Target, a barstar (barnase inhibitor) domain-containing protein from Eubacteriales: MKLLLLDMNEMESEEAVHNYLMEKLAFPDYYGKNLDALSDMLTDGAAGNVCVELVRCTALDAPVKKFEAKLETVLEDAAQTVEERDGKFYAVFAGFEPLEPSSMWG

Starting antibody Fv: VH: QVQLVESGGGVVQPGGSLRLSCAASGFKFDVLDMHWVRQVPGKGLEWVAIIGGIVGSKYYADSVQGRFTISRDNSKKTLFLRMNSLRAEDTAVYYCAKNPNGRETMDYWGQGTLVTVSS VL: DIQMTQSPSTLSASVGDRVTITCRASQGIDDYLAWYQQKPGKAPKLLIYKASNLQSGVPSRFSGSGSGTEFTLTITSLQPEDFATYYCQQYYYGYTFGQGTKVEIK

The site spans the target strands carrying L3, C51, E53 and F89 to A94, with helix residue E76 and loop residues R56, F96, E97 and L99. Antibody residues are marked heavy or light and numbered sequentially along each chain. All structures are models, and all effects on binding are computed from them rather than measured. Each round mutates the template, the best design so far, which only an improved variant replaces.

Round 1 tests heavy N101S/E104G with light D30Y. Heavy N101 hydrogen-bonds to the backbone of target F89 and A91, heavy E104 forms a salt bridge with target R56, and light D30 has no stable contact. Grafting these mutations onto the template loosens its predicted grip. The variant has no reliable pose. Loss of the polar anchors is a plausible cause, but the mutations cannot be separated.

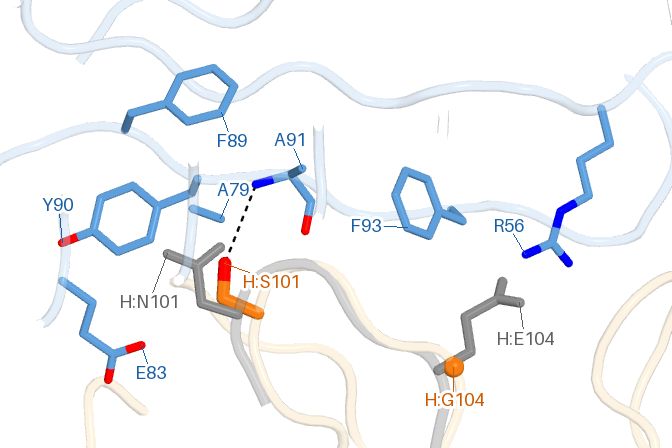
Heavy N101S/E104G near target R56, F89 and A91, with old side chains gray, new ones orange and target residues blue. These views use one predicted model apiece and draw its polar contacts as dashes; only those that persist from model to model count as bonds in the text.

Round 2 makes light G94A, where glycine grazes target G95 and F96. With this mutation, the modelled complex holds about as before, and the template is retained. Alanine makes no lasting contact, so its methyl group seems tolerated but unproductive.

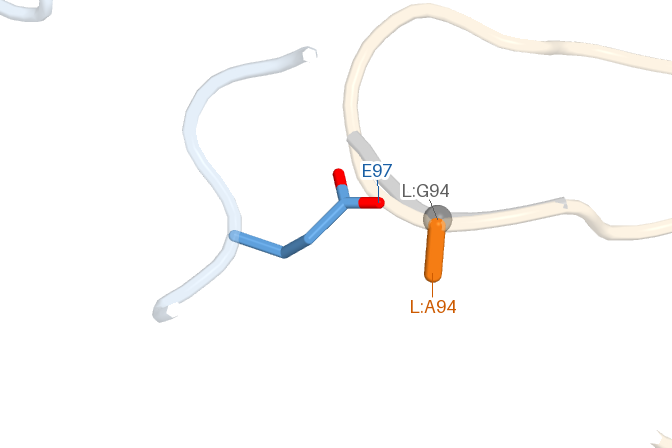
Light G94A near target E97, with the old binder laid onto the new pose.

Round 3 makes heavy G102W, at a glycine whose backbone hydrogen-bonds to that of target A91. The binder bearing it is predicted to stick far worse than the template. No dependable pose emerges; this close backbone pairing probably leaves no room for an indole ring.

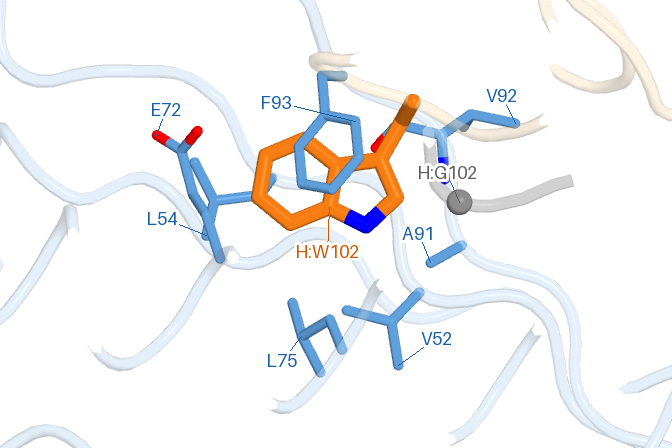
Heavy G102W laid onto the earlier pose, near target L75, A91 and F93.

Round 4 combines heavy Y59F/R103Y with light Y92H. Heavy Y59 hydrogen-bonds to the target E97 backbone, heavy R103 pairs with target E76, and light Y92 rests on target L60 and K65. Predicted binding after these mutations is sharply reduced. The pose is unresolved, and although removing a hydroxyl and a positive charge could cost both polar links, no single cause is isolated.

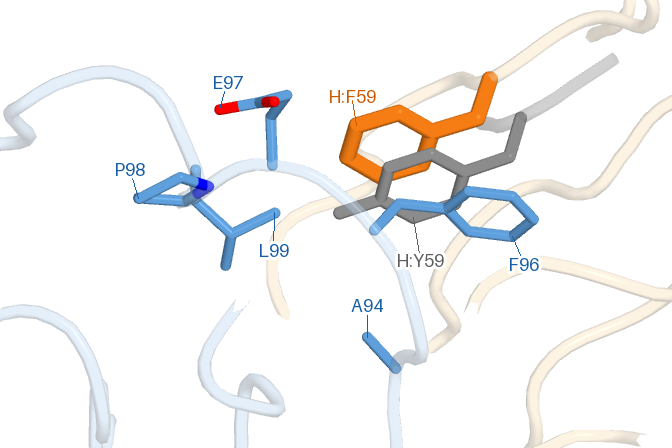
Heavy Y59F near target A94, F96, E97 and L99.

Round 5 assesses heavy G102L, again at the glycine paired with target A91. Its computed binding is weaker than the template's. The pose is uncertain, and leucine, like tryptophan, probably crowds the target strand.

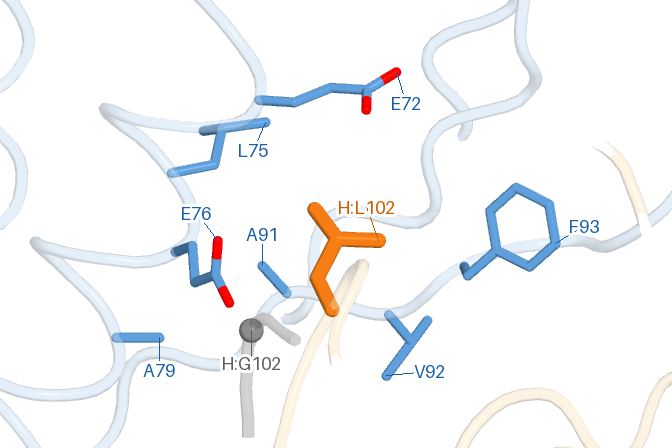
Heavy G102L near target L75, A79 and A91.

Round 6 makes light Y49D, at a framework tyrosine that only brushes target E76. Grafting it onto the template leaves the predicted grip about unchanged, and it is not kept. Aspartate finds no lasting partner. In a shifted pose, heavy I54 reaches target E53 while heavy Y59 loses its hydrogen bond to target E97, so gains and losses may cancel.

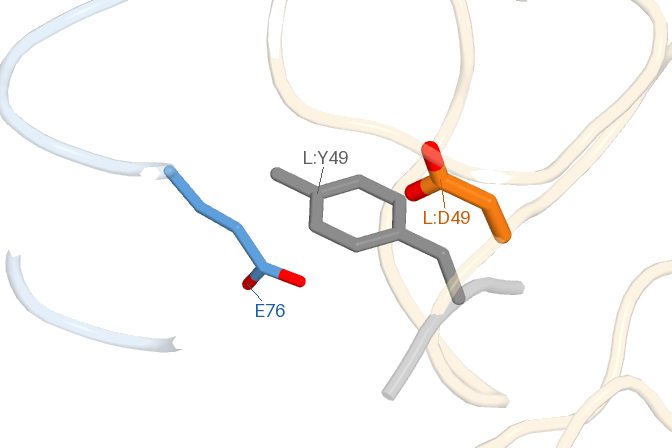
Light Y49D near target E76.

Round 7 makes heavy G56R, at a CDR-H2 position with no regular target contact. Owing to this mutation, the modelled complex weakens. With no trustworthy pose, contacts do not explain the result, though the loop may need glycine's flexibility.

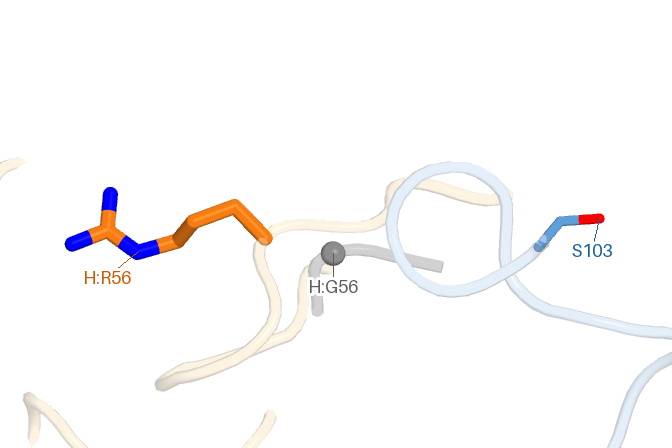
Heavy G56R near target S103.

Round 8 combines heavy G53P/I54V with light Y93S. Heavy G53 has no consistent partner, heavy I54 lies against target L3 and C51, and light Y93 against target F96. The binder bearing these mutations is predicted to stick better and becomes the template. The pose moves: heavy P53 meets target V92, heavy V54 touches target L3 and forms a backbone hydrogen bond to target E53, and light S93 only skims target F96. Heavy S57 also hydrogen-bonds to target E53. CDR-H2 may now fit the strands more closely, though no one mutation can be credited.

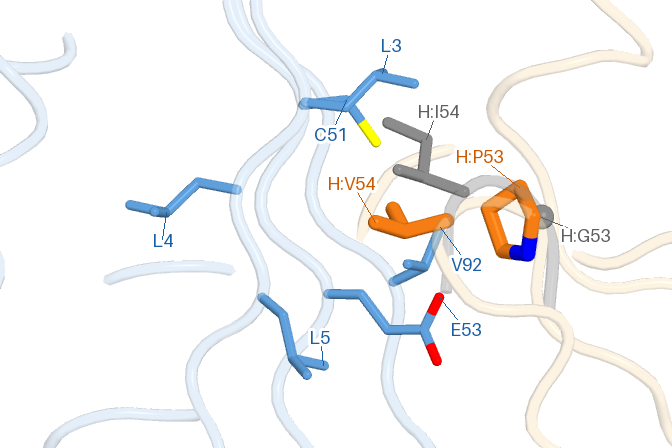
Heavy G53P/I54V near target L3, E53 and V92, with the old binder laid onto the new pose.

Round 9 makes heavy V55N, where valine now rests on target L5. Predicted binding after this mutation is improved, and it is carried forward. Asparagine keeps that contact, heavy Y59 regains target F96, and light K50 loses a salt bridge to target E76. The contacts offer no clear explanation, though an amide may suit a partly exposed position.

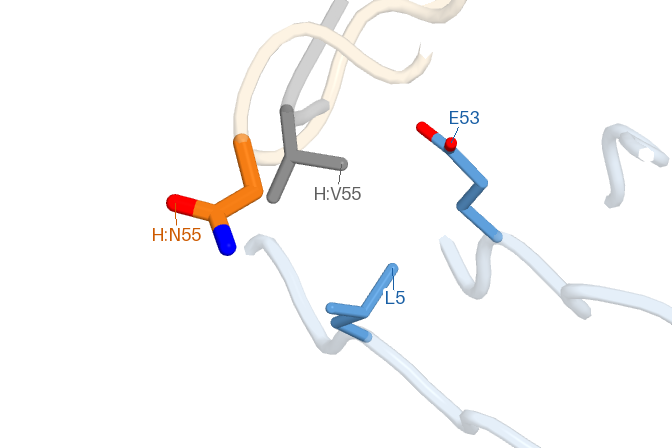
Heavy V55N near target L5 and E53.

Round 10 assesses the reversion light S93Y. In the current template, this serine hydrogen-bonds to the target E97 backbone and touches target L99. The variant's computed binding is weaker, so serine stays. Tyrosine lies along target F96, E97 and P98 but lacks the hydrogen bond, which the extra packing apparently cannot replace.

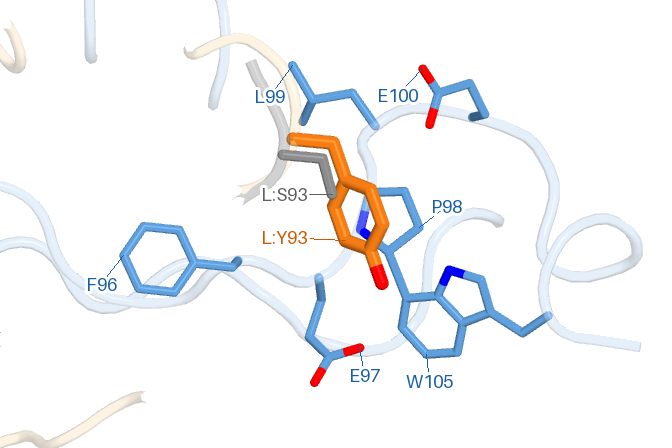
Light S93Y near target F96, E97, P98 and L99.

Round 11 makes heavy D33N, at a CDR-H1 aspartate lying against target V92. Grafting it onto the template improves the predicted grip, and it is kept. Asparagine retains that contact and adds a hydrogen bond to the target F93 backbone. The amide probably helps by supplying a donor and removing a charge beside a hydrophobic residue.

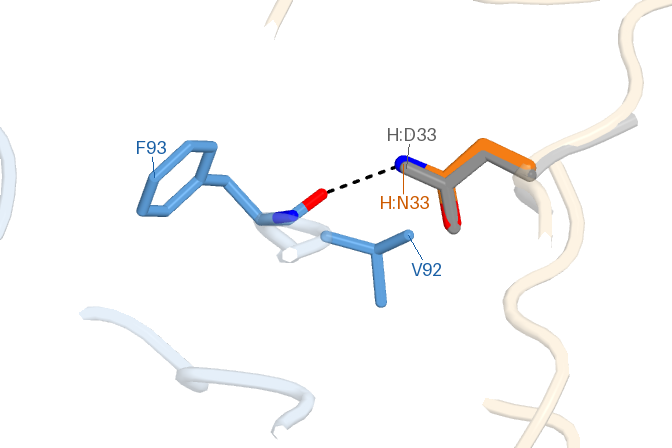
Heavy D33N near target V92 and F93.

Round 12 makes light G94L, where glycine just reaches target F96. Owing to this mutation, the modelled complex weakens greatly. Leucine finds no stable partner, the binder moves, and heavy V31, L32 and W47 lose target C51, Y90 and F96, respectively. Since alanine was tolerated earlier, bulk is the likely problem.

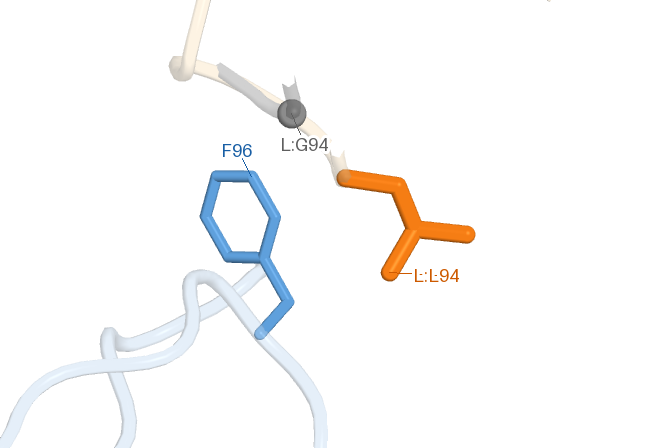
Light G94L near target F96.

Round 13 makes heavy V54L, where valine nestles against target L3, L4, L5 and E53, with a backbone hydrogen bond to the last. The binder bearing it is predicted to stick far worse than the template. In an altered pose, leucine keeps only target L3. The longer side chain probably pushes the loop off the strands.

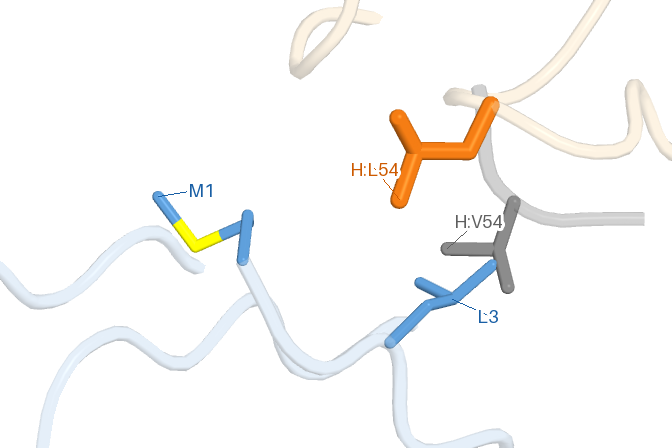
Heavy V54L near target M1 and L3, with the old binder laid onto the new pose.

Round 14 makes heavy P53F, where proline sits on target V92. Predicted binding after this mutation is greatly reduced. Phenylalanine reaches target M1, C51 and V92, but the binder is displaced, and heavy K28 and L32 lose target Y90. The large ring may wedge CDR-H1 away, and proline's rigidity is also lost.

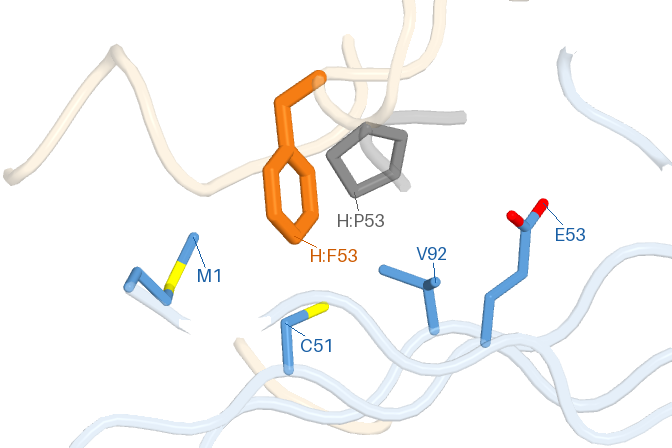
Heavy P53F near target M1, C51 and V92.

Round 15 assesses heavy N33Y/N55R/N101H. Heavy N33 hydrogen-bonds to the target backbone at F93, heavy N101 does so at F89 and A91, and heavy N55 touches target L5. The variant's computed binding is far weaker than the template's. In a changed pose, heavy Y33 packs broadly and hydrogen-bonds to target E53, heavy R55 has no lasting partner, and heavy H101 only rests on target A79 and Y90. Losing the bonds to the backbone is a likely cause, though individual effects are unresolved.

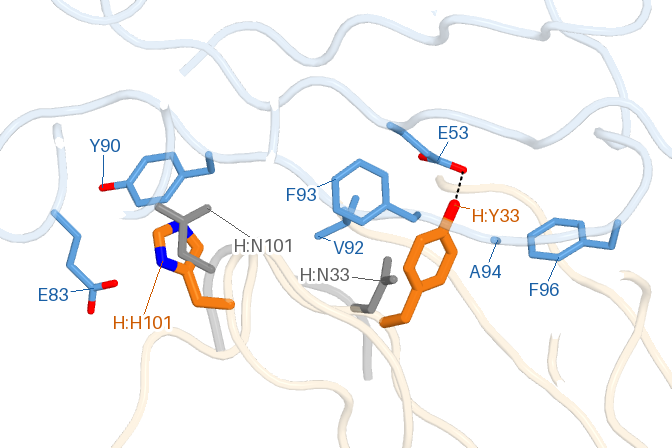
Heavy N33Y/N101H near target E53, Y90, V92 and F93.

Round 16 makes heavy E104D, where glutamate pairs with target R56 and leans on target F93. Grafting it onto the template greatly loosens the predicted grip. Aspartate keeps both partners, but the binder repositions, and heavy L32, W47 and N55 lose target Y90, F96 and L5, respectively. Holding the salt bridge with a shorter side chain may pull the rest out of place.

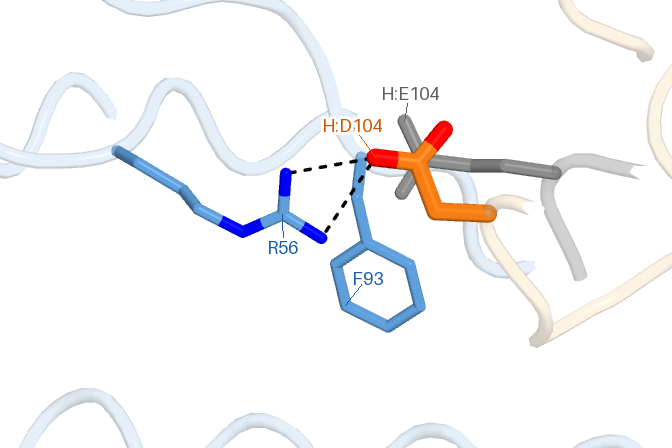
Heavy E104D near target R56 and F93.

The best design comes from round 11, carries heavy D33N/G53P/I54V/V55N and light Y93S, and has a confidently modelled interface. It is predicted to bind far better than the starting antibody.

Final antibody Fv: VH: QVQLVESGGGVVQPGGSLRLSCAASGFKFDVLNMHWVRQVPGKGLEWVAIIGPVNGSKYYADSVQGRFTISRDNSKKTLFLRMNSLRAEDTAVYYCAKNPNGRETMDYWGQGTLVTVSS VL: DIQMTQSPSTLSASVGDRVTITCRASQGIDDYLAWYQQKPGKAPKLLIYKASNLQSGVPSRFSGSGSGTEFTLTITSLQPEDFATYYCQQYYSGYTFGQGTKVEIK

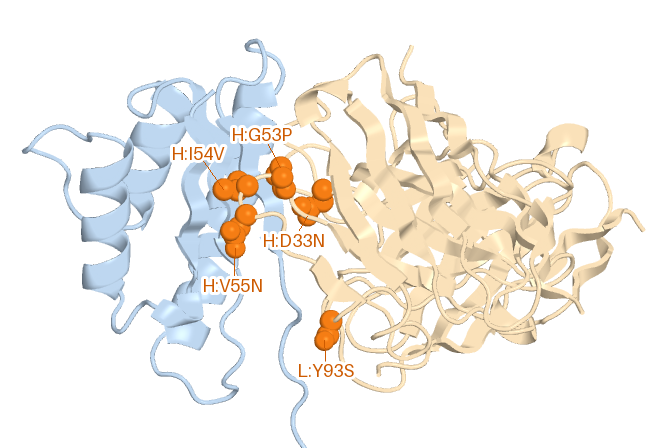
The final complex, with the target pale blue, the binder pale orange and side chains that differ from the start as orange spheres.

The predictions favor a binder that hydrogen-bonds to the target backbone from F89 to F93, through asparagines at heavy 33 and 101 and glycine at heavy 102. They favor a compact CDR-H2, with heavy P53, V54 and N55 against target V92, E53 and L3 to L5, and the full reach of glutamate at heavy 104 for target R56. Light S93 supplies a small polar partner for the target E97 backbone, while aromatic heavy W47, heavy Y59 and light Y95 surround target F96. They disfavor bulky replacements at heavy 53, 54 and 102 and light 94, arginine at heavy 56, and aspartate at heavy 33 or 104. Extra local packing is not expected to repay the loss of backbone hydrogen bonds or of the overall fit.